Interviewer: The target is a Rieske domain-containing protein from Marinilabiliales: MKLNRRKFIKRTLIALATVEAFFLLRGSVNKVDTSSGTTELFNAGKATAFDKNKLYPFLTGQFFLKRFEDGGFLAMSFKCTHLGCVVNTNSKTGGFNCPCHASQFNKFGEVLSAPATRPLDYFPITIEKGELLIDTRKPIRRSSFNKSQLTYL

The starting binder is a nanobody, numbered sequentially along its chain: EVQLLESGGGLVQAGDSLRLSCAASGRTSSIYTMGWFRQAPGKEREFVAAILLLVGFTYYADSVKGRFTISRDNAKNTVYLQMNSLKPEDTAIYYCAAGVGGPDFVPSKPEDYNYWGQGTQVTVSS

A model of the two together, with the target as the first chain:
Amino acid sequence: MKLNRRKFIKRTLIALATVEAFFLLRGSVNKVDTSSGTTELFNAGKATAFDKNKLYPFLTGQFFLKRFEDGGFLAMSFKCTHLGCVVNTNSKTGGFNCPCHASQFNKFGEVLSAPATRPLDYFPITIEKGELLIDTRKPIRRSSFNKSQLTYL
Amino acid sequence: EVQLLESGGGLVQAGDSLRLSCAASGRTSSIYTMGWFRQAPGKEREFVAAILLLVGFTYYADSVKGRFTISRDNAKNTVYLQMNSLKPEDTAIYYCAAGVGGPDFVPSKPEDYNYWGQGTQVTVSS
Repeated sequence: MKLNRRKFIKRTLIALATVEAFFLLRGSVNKVDTSSGTTELFNAGKATAFDKNKLYPFLTGQFFLKRFEDGGFLAMSFKCTHLGCVVNTNSKTGGFNCPCHASQFNKFGEVLSAPATRPLDYFPITIEKGELLIDTRKPIRRSSFNKSQLTYL
Repeated sequence: EVQLLESGGGLVQAGDSLRLSCAASGRTSSIYTMGWFRQAPGKEREFVAAILLLVGFTYYADSVKGRFTISRDNAKNTVYLQMNSLKPEDTAIYYCAAGVGGPDFVPSKPEDYNYWGQGTQVTVSS
């Protein structure tokens, strides 16, 4: 079984809860800092559900999760770093192609061809009780891939 | 609601190629995935291939990897199944399916799909 419906429903409910919390804080009006009180991380589910060397698209979170051969996880934004178009996956190379201006990226999100000039951003991952939590509001810009960007169990 | 129309089925010999098409119409903006299933006589409907429309991510049943390719034309709301090196065991009714409001992964079970075509017969003679 791929990710089951229960995990999907939980992720959807978490996203909706963030929206509801924002509206509740807005109802208090005037003095509320809505950005600080309702941090909802994207819950991708149990880390053990993900096979090594496989790519997992999370369309609602706007990222690809990759578990590499050494077991490290990377959550890559699917937005091309040239002008923000959604990249397509390339199943033959494990990389990505931007359909807007033909930028190409390798399996680590690094640029293989212009016009993009930097890798795909990645998101911080934290692990709590064996579940991967991705902060999709905090894209991290980088100049290259390195292993410090991976999250391990 | 969404309507799916398959085309391209037929009778071919083993080793031949065939290309199926599936055009989606109606409320297509909510479709996140489209895929193909097949059903041989006396068997349950089995997954063949699927594509996530936004990112072009593809997934294949093991029995067809390397021989079949799913692709899409988002402007036409159409997906294609290019079937190469056909075998008699590929004989089945092929159904197009579409999923809406979807999961974050490629669904491979029939219950993950909301809309179905009427099917197109593919027969591969030896």

Where do they meet?

Designer: CDR2 residues Leu52, Leu54, Val55 and Phe57 cover a largely hydrophobic patch including target Pro57, Leu59, Phe64 and Phe78. In CDR3, Asp104 rests against target Phe58 and hydrogen-bonds to target Thr60 and the target Leu59 backbone. All structures and outcomes here are computed, not measured.

Interviewer: How would you categorise tryptophan in place of Asp104?

Designer: Strongly affinity-reducing, by prediction. No reliable pose emerges. A bulky ring probably cannot replace a small hydrogen-bond acceptor here.

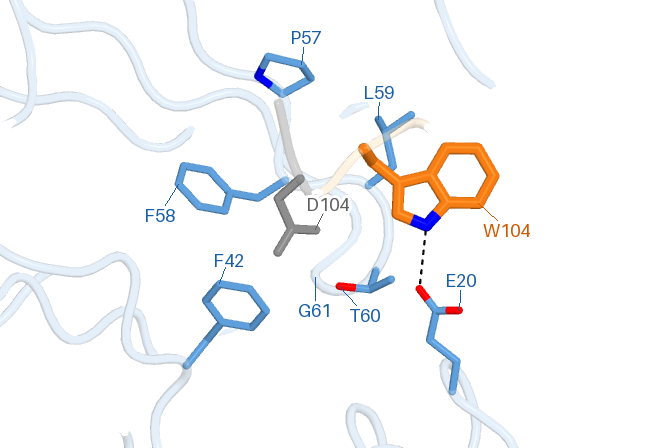
Tryptophan in place of Asp104 near target Phe58, Leu59 and Thr60, with the old side chain gray, the new orange and target residues blue. Dashes in these pictures mark polar contacts in a single prediction; the text follows the consensus of the predictions, so the two can differ.

Interviewer: Will serine in place of Asp104 engage the target more strongly?

Designer: No, less strongly, the predictions say. Serine keeps none of aspartate's contacts and the binder shifts, so being small and polar seems insufficient.

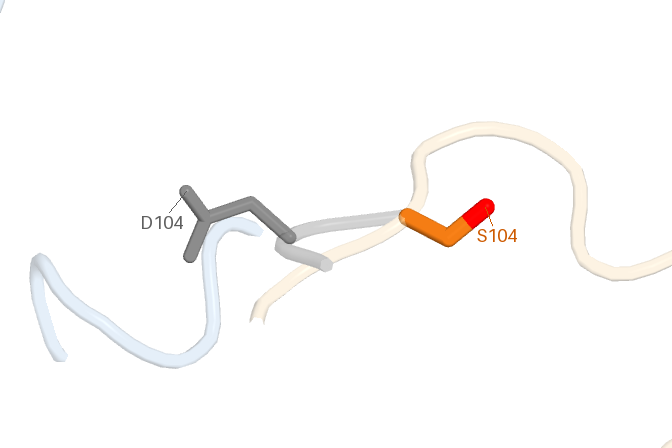
Serine in place of Asp104, with no target residue close enough to draw.

Interviewer: Is the candidate with glycine in place of Glu111 a worse binder?

Designer: No, they're predicted to be comparable. Neither residue makes lasting target contact from this CDR3 position. Glu111 stays.

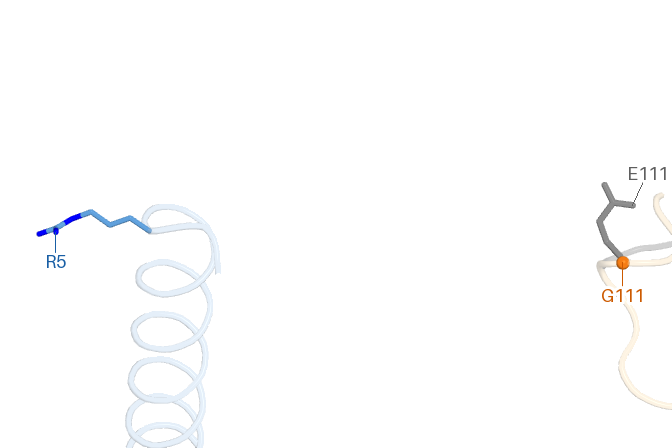
Glycine in place of Glu111, with target Arg5.

Interviewer: Would glutamate in place of Lys109 be an improvement?

Designer: No, a large predicted setback, leaving no dependable pose. Lys109, in CDR3, has no steady target contact, so contacts don't explain it.

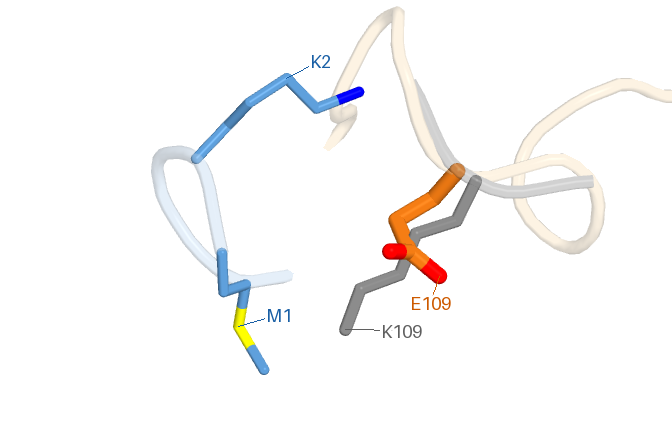
Glutamate in place of Lys109, with target Met1 and Lys2.

Interviewer: Does leucine in place of Gly102 make a better or worse binder?

Designer: A better one, as modelled. Glycine offers no contact, whereas leucine reaches from CDR3 to target Leu59 and Thr60, probably burying more nonpolar surface. The pose shifts, and Val55 leaves target Phe78. This becomes the best design so far.

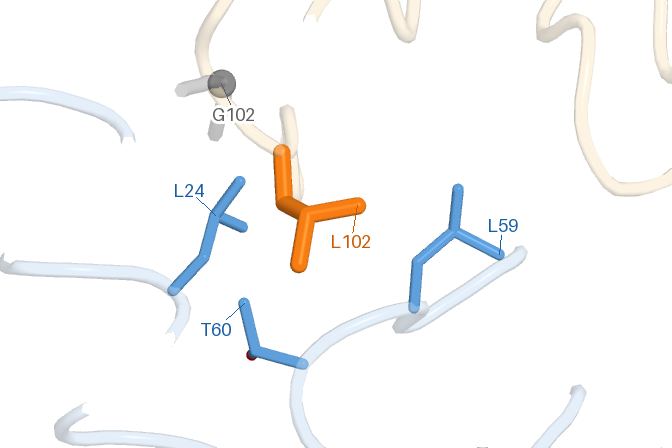
Leucine in place of Gly102, with target Leu24, Leu59 and Thr60.

Interviewer: How do you classify phenylalanine in place of Leu52 together with tyrosine in place of Val106?

Designer: Sharply affinity-reducing, by prediction. The binder moves, and positions 52 and 102 both lose target Leu59. Tyr106, in CDR3, only grazes target Ala49 and Tyr56. This candidate cannot apportion the blame.

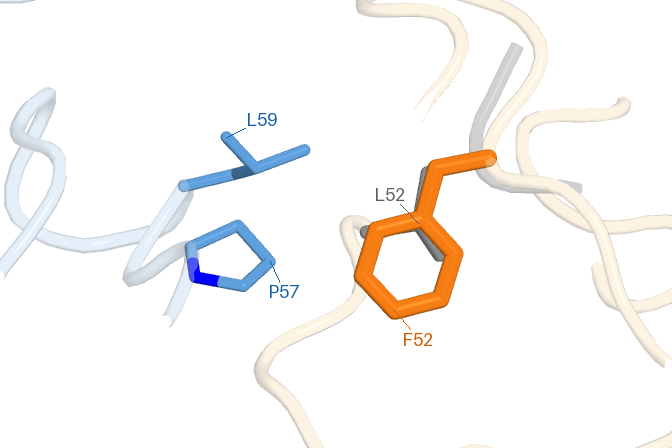
Phenylalanine in place of Leu52, with target Pro57 and Leu59.

Interviewer: Will serine in place of Gly56, plus asparagine in place of Gly101, strengthen binding?

Designer: Yes, the prediction is stronger binding. Gly56, in CDR2, only brushes target Asn88 and Thr89. Serine hydrogen-bonds to both, the latter through its backbone, though framework Arg72 loses its bond to target Asn88. Asn101 makes no steady contact, but neither swap is isolated. Both carry forward.

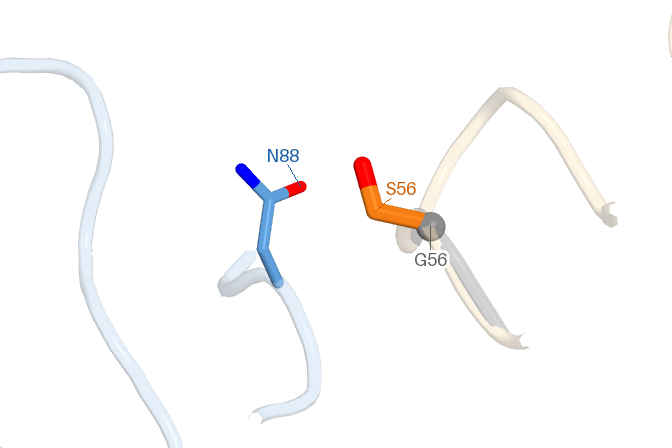
Serine in place of Gly56, with target Asn88.

Interviewer: Is tyrosine in place of Val106, alone, worse than the best design so far?

Designer: Yes, it's predicted to be worse. Neither residue holds the target, yet Pro103 and Asp104 lose their hydrogen bonds to the target Leu59 backbone. The larger ring may disturb the loop.

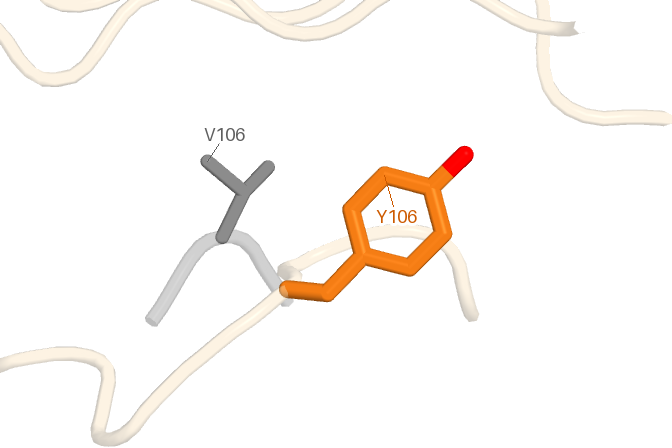
Tyrosine in place of Val106, with no target residue close enough to draw.

Interviewer: Would serine in place of Phe57 improve things?

Designer: No, a major computed setback. The binder's ring lies against target Leu55, Pro57 and Thr89. Serine offers only a hydrogen bond to the last, and neighbouring Ser56 loses both of its own. Hydrophobic coverage appears to matter here.

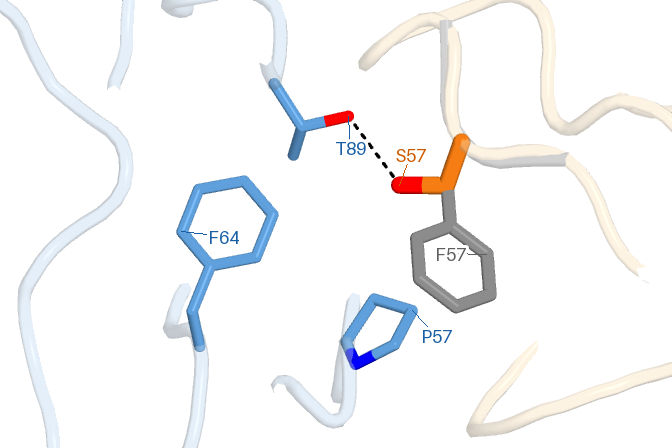
Serine in place of Phe57, with target Pro57, Phe64 and Thr89.

Interviewer: Better or worse with proline in place of Leu52 and tyrosine in place of Phe105?

Designer: Much worse, by prediction, with no credible pose. Leu52 covers target Pro57 and Leu59, while Phe105, in CDR3, meets target Tyr56 and Pro57. Proline could distort CDR2, but either swap might be responsible.

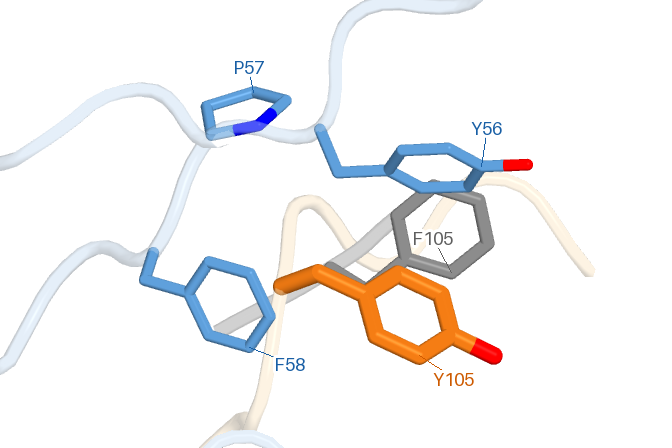
Tyrosine in place of Phe105, with target Tyr56, Pro57 and Phe58.

Interviewer: Which category fits valine in place of Thr58?

Designer: Affinity-neutral, as computed. This CDR2 threonine merely skims target Ser91, so losing that touch seems to cost little. Thr58 stays.

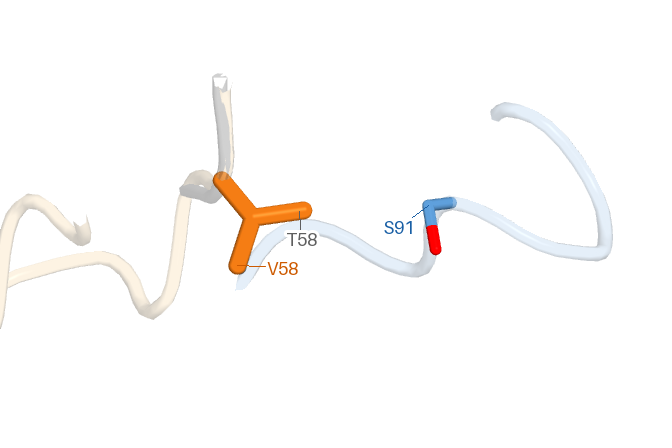
Valine in place of Thr58, with target Ser91.

Interviewer: Will glycine in place of Leu102 bind more strongly?

Designer: No, far less strongly in the model. Packing against target Leu59 and Thr60 disappears, the pose shifts, and Pro103 loses its backbone bond to target Leu59. Leucine probably helps seat the loop.

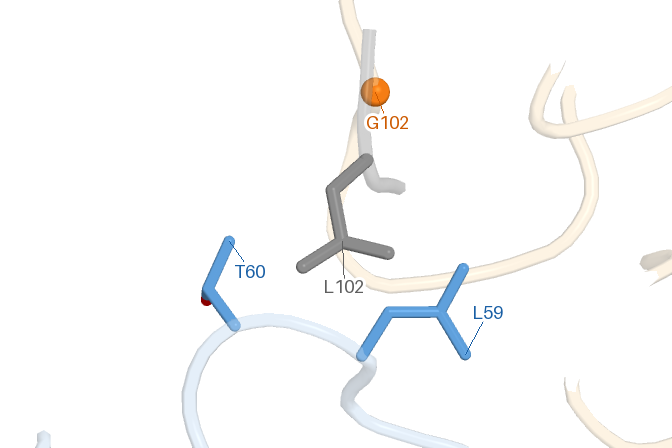
Glycine in place of Leu102, with target Leu59 and Thr60.

Interviewer: Is isoleucine in place of Asp104 worse?

Designer: Yes, worse by prediction. Aspartate hydrogen-bonds to the backbone of target Leu59 and Thr60 and to that threonine's side chain. Isoleucine cannot, and makes only glancing contacts. Extra packing by Phe105 and Val106 apparently fails to compensate.

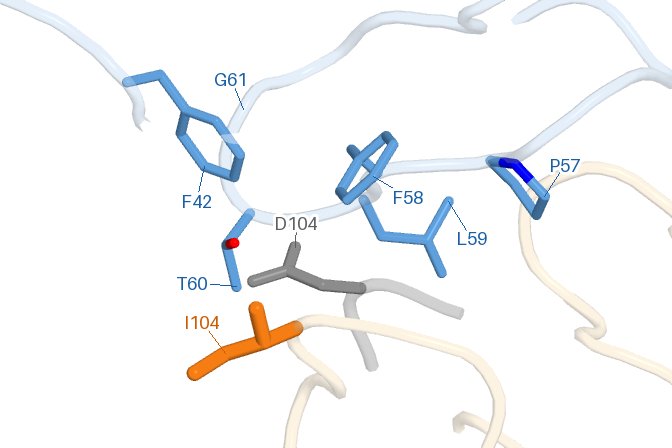
Isoleucine in place of Asp104, with target Phe58, Leu59 and Thr60.

Interviewer: Would phenylalanine in place of Leu52, alone, improve on the best design so far?

Designer: Yes, a predicted improvement, and it carries forward. The ring keeps leucine's partners, target Pro57 and Leu59, perhaps covering them more fully, while Phe105 gains target Phe58. The earlier pairing may have suffered from Tyr106, although that design also lacked Ser56 and Asn101.

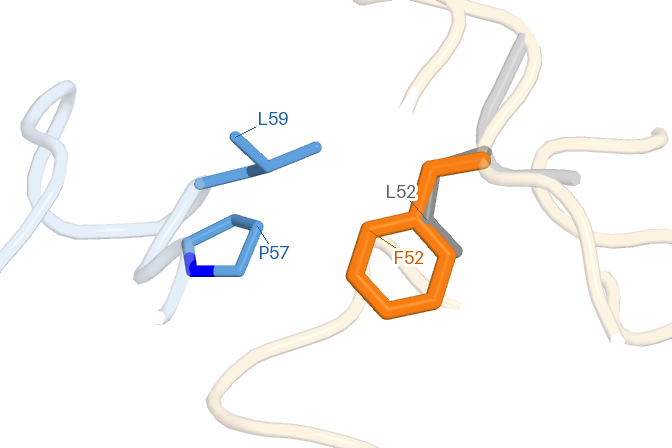
Phenylalanine in place of Leu52, with target Pro57 and Leu59.

Interviewer: Do glutamate in place of Phe52 and isoleucine in place of Ser56 make a better or worse binder?

Designer: A far worse one, as modelled. Glutamate loses target Pro57 and puts a charge beside nonpolar target Leu59, while isoleucine preserves serine's contacts. The pose shifts and Phe105 loses its backbone bond to target Pro57. I suspect the charge, but the swaps aren't separated.

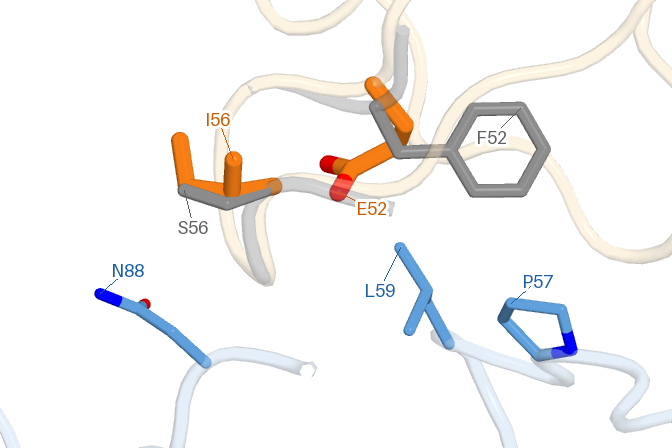
Glutamate in place of Phe52 and isoleucine in place of Ser56, with target Pro57, Leu59 and Asn88.

Interviewer: How would you categorise arginine in place of Leu102?

Designer: Heavily affinity-reducing, by prediction. Arginine still reaches target Leu59 and Thr60, but Leu54, Val55 and Pro103 all lose contacts with that leucine. A long, charged side chain probably unsettles the hydrophobic cluster.

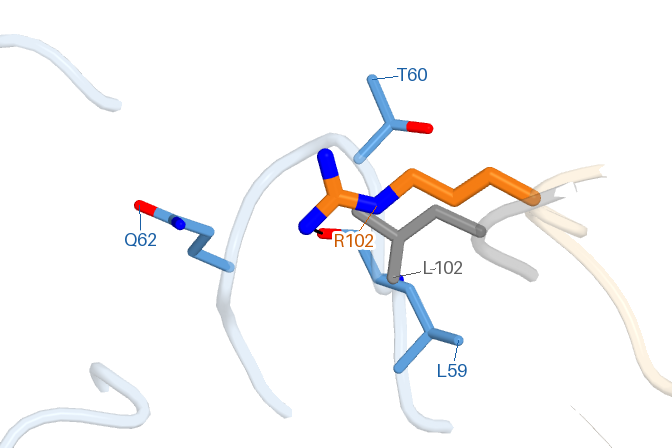
Arginine in place of Leu102, with target Leu59, Thr60 and Gln62.

Interviewer: Will tyrosine in place of Phe105, alone, engage the target more strongly?

Designer: No, predicted binding is much weaker. Phenylalanine nestles among target Phe50, Tyr56 and Phe58, with a backbone bond to target Pro57. Tyrosine keeps only a faint touch on that proline, suggesting the aromatic niche cannot accommodate a hydroxyl.

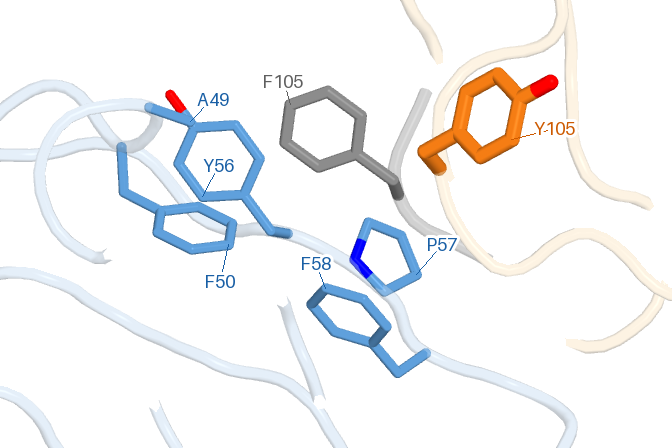
Tyrosine in place of Phe105, with target Phe50, Tyr56, Pro57 and Phe58.

Interviewer: Is the candidate with methionine in place of Val55 and alanine in place of Ser56 worse?

Designer: Yes, far worse by prediction, with no trustworthy pose. Val55 fits against target Leu59 and Phe64, Ser56 meets target Asn88, and both backbones bond to target Thr89. Methionine may crowd that arrangement, but neither swap is tested alone.

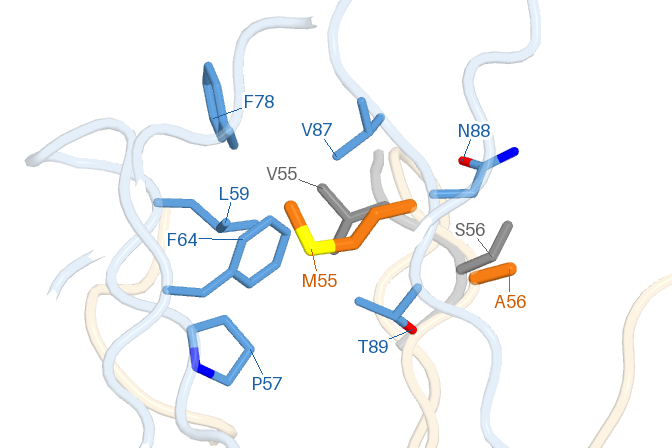
Methionine in place of Val55 and alanine in place of Ser56, with target Leu59, Phe64, Asn88 and Thr89.

Interviewer: Which design is best overall?

Designer: The one carrying Phe52, Ser56, Asn101 and Leu102: EVQLLESGGGLVQAGDSLRLSCAASGRTSSIYTMGWFRQAPGKEREFVAAIFLLVSFTYYADSVKGRFTISRDNAKNTVYLQMNSLKPEDTAIYYCAAGVNLPDFVPSKPEDYNYWGQGTQVTVSS

It is predicted to bind far better than the start, with a confidently modelled interface.

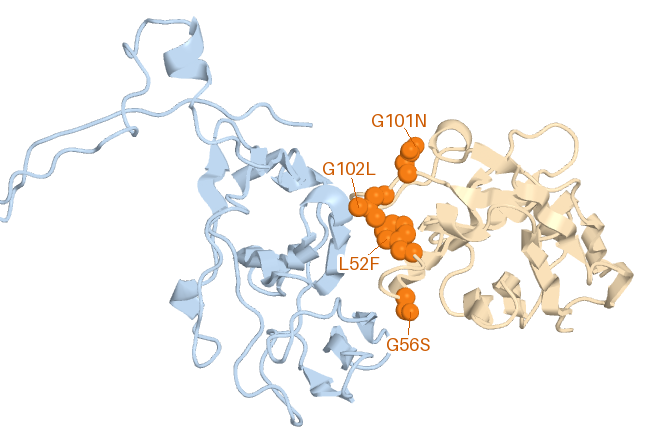
The final complex, target pale blue and binder pale orange, with changed side chains as orange spheres.

Interviewer: What does this target want from a binder?

Designer: The predictions favor hydrophobic cover around target Pro57 and Leu59, supplied by binder Phe52, Leu54, Val55, Phe57 and Leu102, with Phe105 among the target's aromatic rings. They also favor hydrogen bonds alongside that patch: Asp104 to target Leu59 and Thr60, and backbone bonds from Val55 and Ser56 to target Thr89, Pro103 to target Leu59, and Phe105 to target Pro57.

Binder positions 58 and 111 tolerate the swaps tried. The predictions argue against replacing Asp104, putting serine at 57, glycine or arginine at 102, or tyrosine at 105. They also disfavor tyrosine at 106 and glutamate at 109, even though the residues those replace make no steady target contact.